# Designing a minibinder for an Ig-like domain-containing protein

Target sequence: MEIHKILFKLFQRNGISIEREVEEYEQEFQVQQPQKLTKAIRQSDNLVTIPIPTGITFKYVLILAKYLTDDTAIGVKKDDPAPLVCRINGSNQDHPTSLGFVSWAGGINTLRVATTYDTNQILIEVYLG

Starting binder sequence: GESEIKVSYVYRLPNGNEVELRISLLPRGGDEEPEESGSINFSAEILENPEFQRLLQKAAQAEDEEEFEYYRRLIREILQ

Predicted starting complex, target first:
Amino acid sequence: MEIHKILFKLFQRNGISIEREVEEYEQEFQVQQPQKLTKAIRQSDNLVTIPIPTGITFKYVLILAKYLTDDTAIGVKKDDPAPLVCRINGSNQDHPTSLGFVSWAGGINTLRVATTYDTNQILIEVYLG
Amino acid sequence: GESEIKVSYVYRLPNGNEVELRISLLPRGGDEEPEESGSINFSAEILENPEFQRLLQKAAQAEDEEEFEYYRRLIREILQ
Repeated sequence: MEIHKILFKLFQRNGISIEREVEEYEQEFQVQQPQKLTKAIRQSDNLVTIPIPTGITFKYVLILAKYLTDDTAIGVKKDDPAPLVCRINGSNQDHPTSLGFVSWAGGINTLRVATTYDTNQILIEVYLG
Repeated sequence: GESEIKVSYVYRLPNGNEVELRISLLPRGGDEEPEESGSINFSAEILENPEFQRLLQKAAQAEDEEEFEYYRRLIREILQ
């Protein structure tokens, strides 16, 4: 058994290049069998099912979506936040398009992901605990 | 302690400000009981919220620490 802390630190840049932490948010979970999955997807893949191991109760999911490659036509760099759509626990959990991440702490049975980017792929990283 | 930073995203807000979000996942041993954590489900959608953007700009323009902390608390309420 181990403890996982998900830590969000939000920094604001002033016009004089001073970084100032505006918000820090953290969640702690008691975790037994943490998992990590990765998948490259594009819009034409439609909704992609992320296999959730059965027989394990997960307390959180952290989903990260980032561009796999530069795309100068739309002004993005590799690892920039990419458009992510999630369905957590079925169609009733459909979320608006998010840019770069989703964190969910309400329990998870099923997960499907999609993106609106089709020129190349984005990388989806899923952390379950 | 920032050894487990998973991403560092920079978002450009409509008001011209830039916000950096660092997301870390820090596994630690089960020596301590976890503090009760929030149950808030969170995504980048909040960055498009006009009230969030207004409060962020107010915090950036704060003239002293008391004013900054006031707006920081309001931001935290929106995120929760």

All structures and binding outcomes here are predictions from modelled complexes, not measurements.

## Trial 1

With glutamate in place of the binder's Gln80, which grazes target Tyr25, is affinity gained or lost?

Neither: predicted affinity is about the same. Glu80 makes no lasting contact, so this chain end probably contributes little. The parent sequence, meaning the best design so far, stays unchanged.

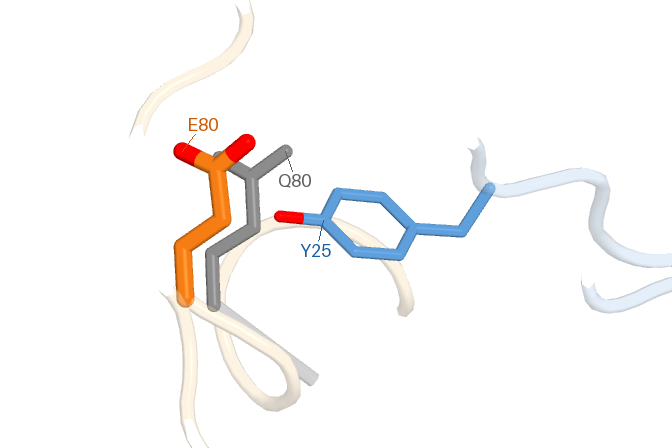
Glutamate in place of Gln80 near target Tyr25, with the old side chain gray, the new one orange and target residues blue. Each close-up shows one of several predicted models, with close polar atoms joined by dashes; a bond that most other predictions lack is treated as absent in the text.

## Trial 2

The binder's Leu26, in its second strand, packs against target Lys5 and shares backbone hydrogen bonds with it. Would isoleucine in its place disrupt binding?

No, predicted binding improves, and the mutation is kept. The contacts are unchanged, though isoleucine's preference for strands may steady the pairing.

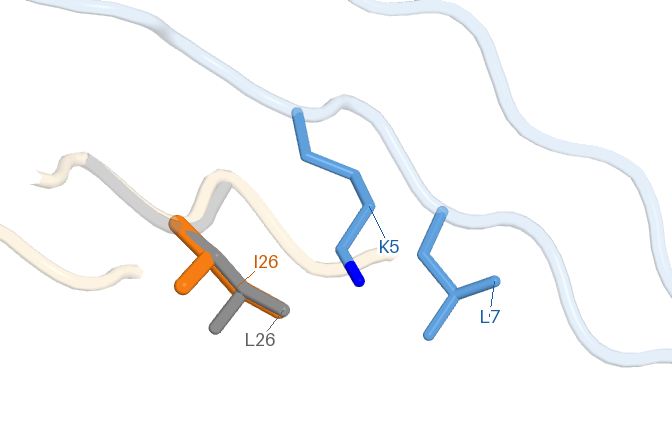
Isoleucine in place of Leu26, with target Lys5 and Leu7.

## Trial 3

The binder's Leu25 rests against target His4, Tyr60 and Tyr127, while its Ala62 makes no lasting contact. Is a colleague right to expect poorer binding with phenylalanine in place of Leu25 and leucine in place of Ala62?

Yes, predicted binding is far poorer, with no reliable placement on the target. The ring may crowd Leu25's site, but neither mutation is tested alone. Both are dropped.

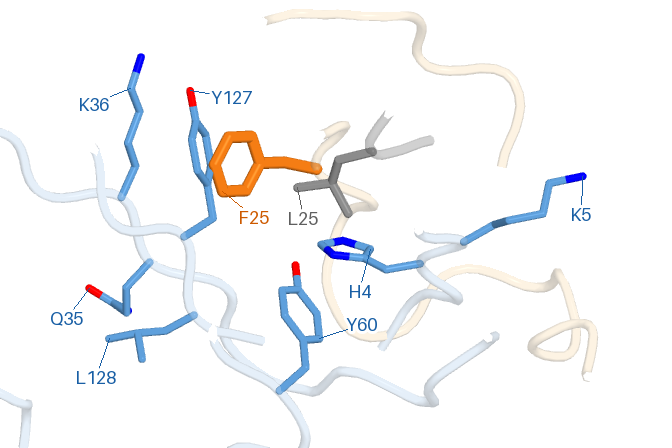
Phenylalanine in place of Leu25, overlaid on the earlier pose near target His4, Tyr60 and Tyr127.

## Trial 4

What happens with arginine in place of the binder's Glu20, isoleucine in place of Arg22, alanine in place of Pro34 and leucine in place of Gly38? The strand residues Glu20 and Arg22 pair with target Phe11 and Lys9, and Glu20 lies near target Glu19. In the loop, Pro34 touches target Ile3, Glu28 and Gln30, and Gly38's backbone bonds to Gln27.

Predicted binding increases, and all four are kept. Arg20 forms a salt bridge with target Glu19, Ile22 retains the pairing, Ala34 adds target Phe29, and Leu38 only brushes Gln27. Turning repulsion into attraction is a plausible cause, though it is not isolated.

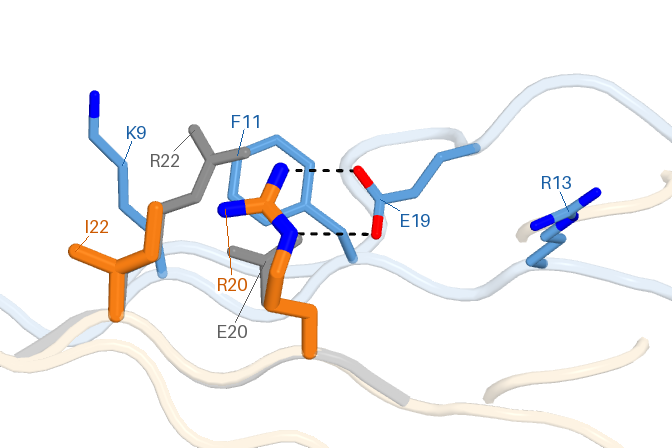
Arginine in place of Glu20 and isoleucine in place of Arg22, with target Lys9, Phe11, Arg13 and Glu19.

## Trial 5

The binder's Leu56, in its second helix, lies against target Leu10 and Val22. Is valine in its place helpful, harmful or neutral?

Harmful, by prediction, so leucine stays. Val56 keeps both contacts and adds target Gln12, but the binder's Tyr9, Tyr11 and Leu21 each lose an interaction. The shorter side chain may shift how the binder sits.

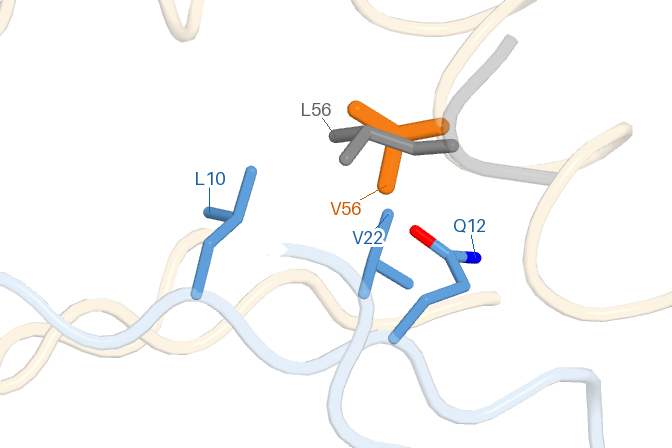
Valine in place of Leu56, with target Leu10, Gln12 and Val22.

## Trial 6

Is it beneficial to put lysine in place of the binder's Tyr9, asparagine in place of Val19, tyrosine in place of Ser43 and threonine in place of Phe68? Tyr9 bonds to the backbone of target Ala65 and Gly100 and packs against Asp80 and Pro81. Val19 skims target Leu10 through Gln12, Ser43 touches Val102, and Phe68 covers Arg20 and Val22.

No, the set is predicted to be very detrimental and is discarded. No credible complex emerges. Losing two aromatic contacts is a likely cause, but the blame cannot be divided.

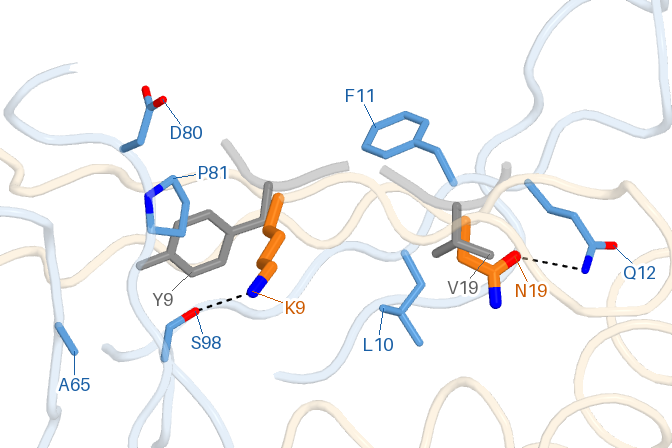
Lysine in place of Tyr9 and asparagine in place of Val19, with target Leu10, Gln12, Ala65, Asp80 and Pro81.

## Trial 7

The binder's Leu47, in its first helix, just reaches target Leu10. Does lysine in its place raise or lower affinity?

Predicted affinity falls sharply, leaving no dependable pose, and leucine stays. A charge is probably costly in these hydrophobic surroundings.

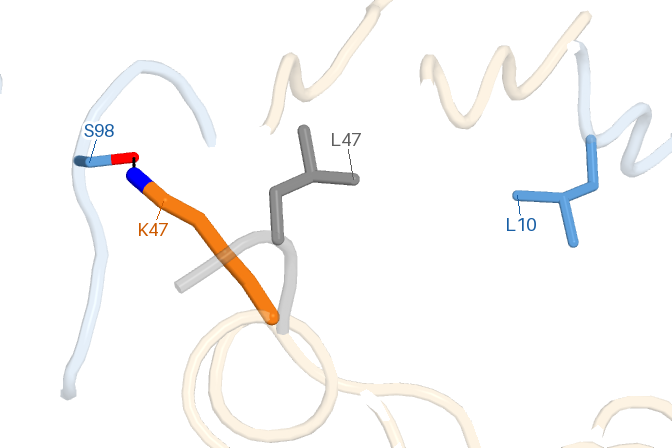
Lysine in place of Leu47, with target Leu10 and Ser98.

## Trial 8

Would phenylalanine in place of the same binder residue, Leu47, at the edge of target Leu10, disrupt binding?

No, modelled binding looks undisturbed. Phe47 packs more fully against Leu10, suggesting that nonpolar character matters more here than size. The parent sequence stands.

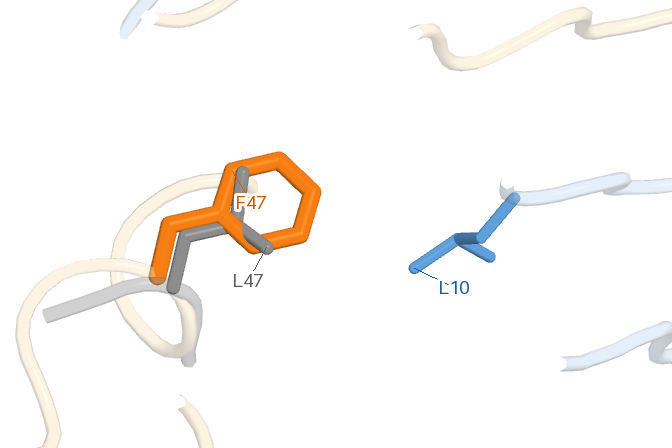
Phenylalanine in place of Leu47, with target Leu10.

## Trial 9

The binder's Tyr11, in its first strand, packs against target Pro81 and Leu99 and bonds to the Leu99 backbone. A colleague expects poorer binding with glutamate in its place. Is that so?

Yes, predicted binding is far weaker, with no trustworthy pose. Glutamate presumably cannot replace the ring's packing and brings charge to a nonpolar patch. Tyrosine stays.

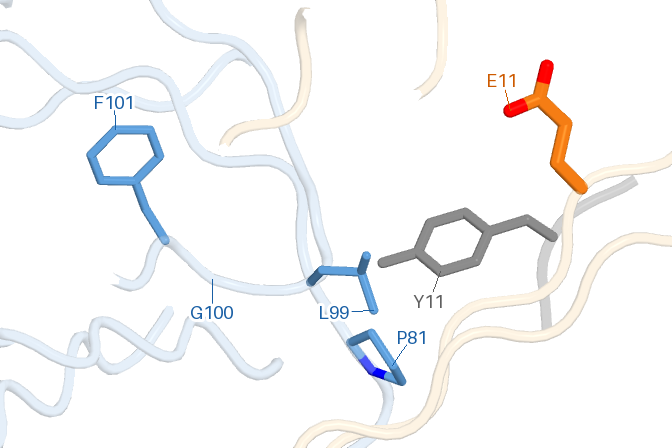
Glutamate in place of Tyr11, with target Pro81, Leu99, Gly100 and Phe101.

## Trial 10

What follows from phenylalanine in place of the binder's Ala60 and glutamate in place of Gln61, both in the second helix? Ala60 touches target Gln12 and bonds through its backbone to Arg20, while Gln61 grazes Asn14 and Arg20.

Predicted binding increases, and both are kept. Phe60 spreads across target Gln12, Asn14, Arg20 and Val22, whereas Glu61 only brushes Arg20. The binder's Gln57 also gains a hydrogen bond to Asn14. The broader packing may explain the gain, though the mutations are not separated.

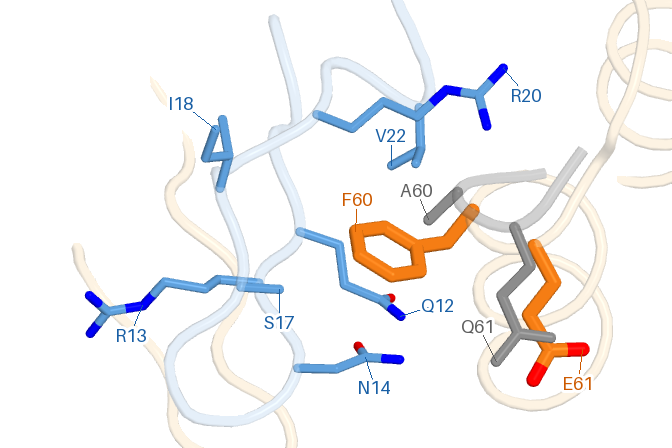
Phenylalanine in place of Ala60 and glutamate in place of Gln61, with target Gln12, Asn14, Arg20 and Val22.

## Trial 11

How would you rate glutamine in place of the binder's Leu25, methionine in place of Glu32, lysine in place of Phe42 and alanine in place of Leu56? On the target, Leu25 touches His4, Tyr60 and Tyr127, Glu32 skims Ile3 and Gln30, and Leu56 meets Val22. Phe42 packs against Phe8 and Phe101 and pairs with the Ser103 backbone.

The set is predicted to hurt badly, yields no convincing complex and is dropped. Removing three large hydrophobic side chains together probably costs too much packing.

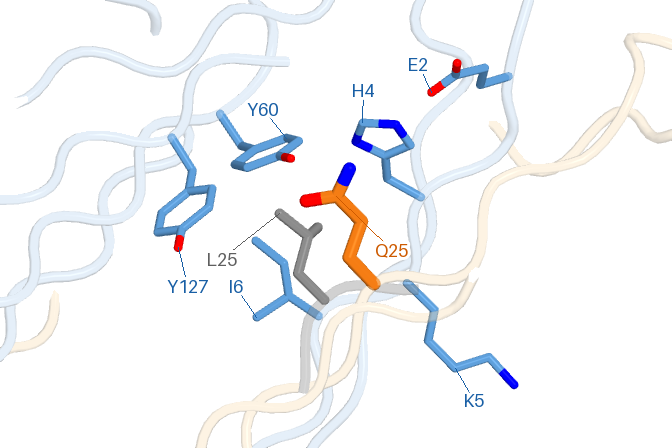
Glutamine in place of Leu25, with target His4, Tyr60 and Tyr127.

## Trial 12

The binder's Ala44, in the first helix, sits against target Leu99 and Phe101, its backbone bonded to Ser98. Is serine in its place beneficial?

No, it is predicted to be inconsequential, so the parent sequence stands. Ser44 adds hydrogen bonds to Ser98 and the Leu99 backbone, which may merely repay the cost of shedding water.

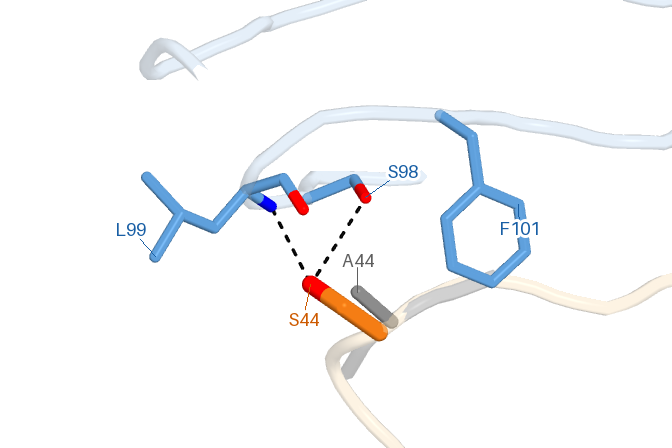
Serine in place of Ala44, with target Ser98, Leu99 and Phe101.

## Trial 13

Is affinity gained or lost with histidine in place of the binder's Arg20, histidine in place of Ala62, glutamine in place of Arg72 and phenylalanine in place of Leu79? The two arginines form salt bridges with target Glu19 and Glu23, respectively. Ala62's backbone bonds to the target's own Arg20, and Leu79 grazes Glu23.

Much predicted affinity is lost, and the pose becomes uncertain. Removing both salt bridges may be responsible, though no mutation is isolated. None is kept.

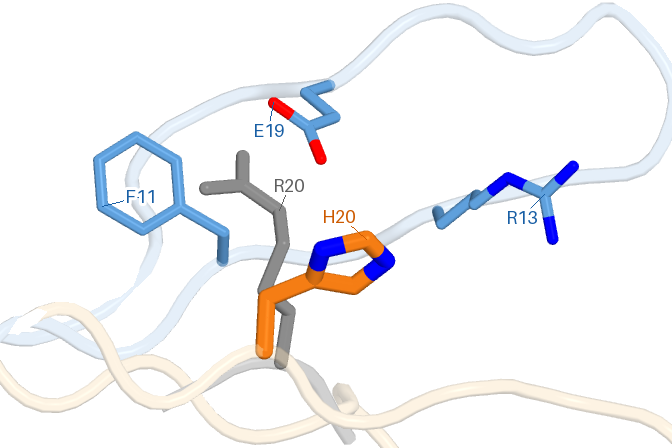
Histidine in place of binder Arg20, with target Phe11, Arg13 and Glu19.

## Trial 14

The binder's Glu45, in the first helix, lightly touches target Pro96, Thr97 and Ser98. Would serine in its place disrupt binding?

Yes, predicted binding suffers greatly, so glutamate stays. Ser45 still brushes Pro96 and Thr97, but the binder's Tyr9 and Tyr11 lose hydrogen bonds to the target backbone, and Tyr11 leaves Pro81. The position's own faint contacts do not explain this.

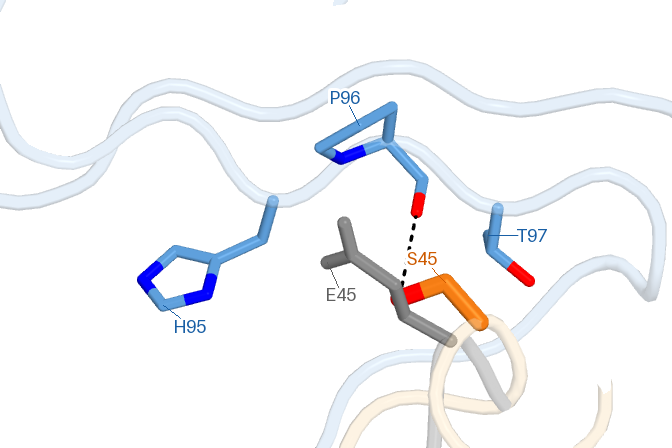
Serine in place of Glu45, with target His95, Pro96 and Thr97.

## Trial 15

A colleague expects poorer binding with isoleucine in place of the binder's Ser39, serine in place of Ala44, phenylalanine in place of Leu47 and aspartate in place of Gln57. On the target, Ser39 skims Gln27, Phe29 and Ala105, Ala44 meets Ser98, Leu99 and Phe101, Leu47 grazes Leu10, and Gln57 bonds to Gln12 and Asn14. Do you agree?

No, predicted binding is stronger, and all four are kept. Ile39 packs against Gln27 and Phe29, while Asp57 retains only the Gln12 bond. Ser44 and Phe47 repeat their earlier contacts. Since each was neutral alone, the gain may come from Ile39, Asp57 or the combination.

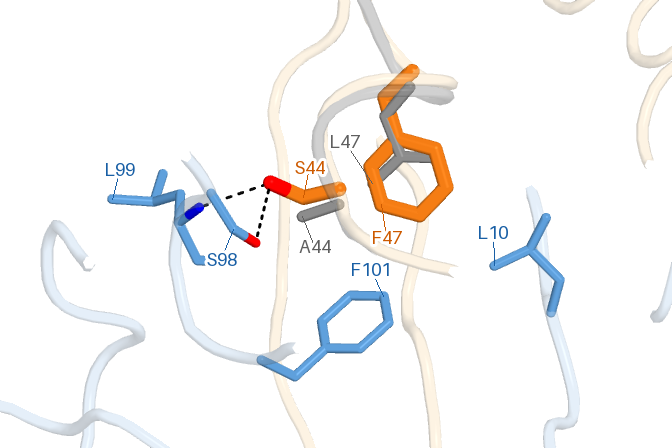
Serine in place of Ala44 and phenylalanine in place of Leu47, with target Leu10, Ser98, Leu99 and Phe101.

## Trial 16

In this new parent sequence, the binder's Leu56 touches target Leu10 and Val22. What happens with valine in its place?

Predicted binding decreases again, and leucine stays. Val56 packs only against target Gln12. Both valine trials suggest that leucine's longer reach fits this patch better.

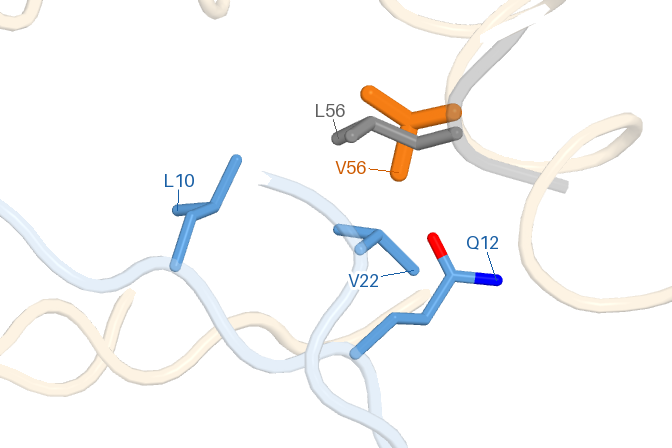
Valine in place of Leu56, with target Leu10, Gln12 and Val22.

## Trial 17

The binder's Val7, in the first strand, touches target Leu64. Does alanine in its place help, hurt or neither?

It is predicted to be neutral, and is not adopted. Ala7 still reaches Leu64, and the binder's Lys6 and Tyr9 gain contacts with target Lys66, perhaps offsetting the lost bulk.

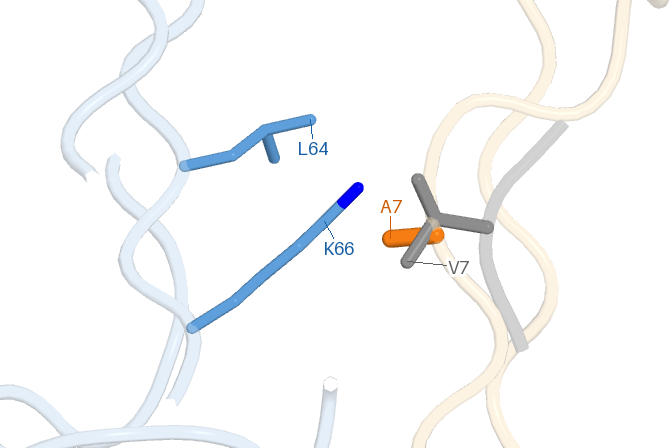
Alanine in place of Val7, with target Leu64 and Lys66.

## What the predictions favor

The best design comes from trial 15 and also carries the mutations of trials 2, 4 and 10. Its modelled interface is confident, and its predicted binding is far better than the starting binder's.

Final binder sequence: GESEIKVSYVYRLPNGNEVRLIISLIPRGGDEEAEESLIINFSSEIFENPEFQRLLDKAFEAEDEEEFEYYRRLIREILQ

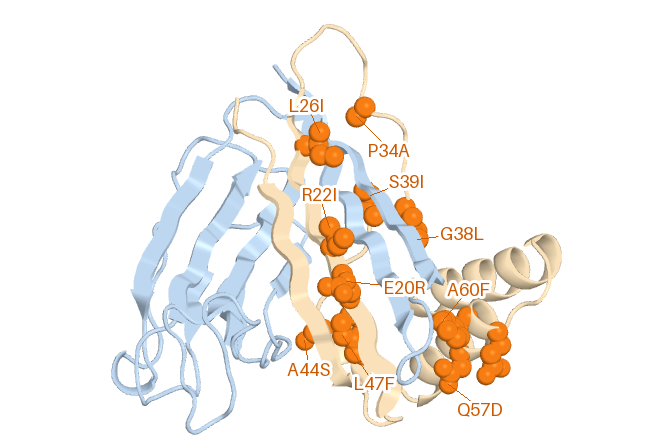
The final complex, with the target pale blue, the binder pale orange and side chains that differ from the start as orange spheres.

The predictions favor a binder strand, residues 18 to 28, paired with the target's backbone from Ile3 to Arg13, with isoleucine preferred to leucine at position 26. Around it, the binder's Leu21, Ile23 and Phe42 cover target Phe8 and Phe101, Leu25 meets His4 and Tyr127, and Tyr9 and Tyr11 combine ring packing near Pro81 with hydrogen bonds to the target backbone. Near target Leu10, binder position 47 suits leucine or phenylalanine, and position 56 prefers leucine.

Arginines at binder positions 20 and 72 complement target Glu19 and Glu23, and the binder's Ile39 and Phe60 extend the packing, although the evidence for these comes from grouped mutations. Binder positions 7, 44 and 80 tolerate the modest changes tried.

The predictions argue against glutamate at binder position 11, lysine at 47, valine at 56, serine at 45, and removing several hydrophobic contacts or salt bridges at once.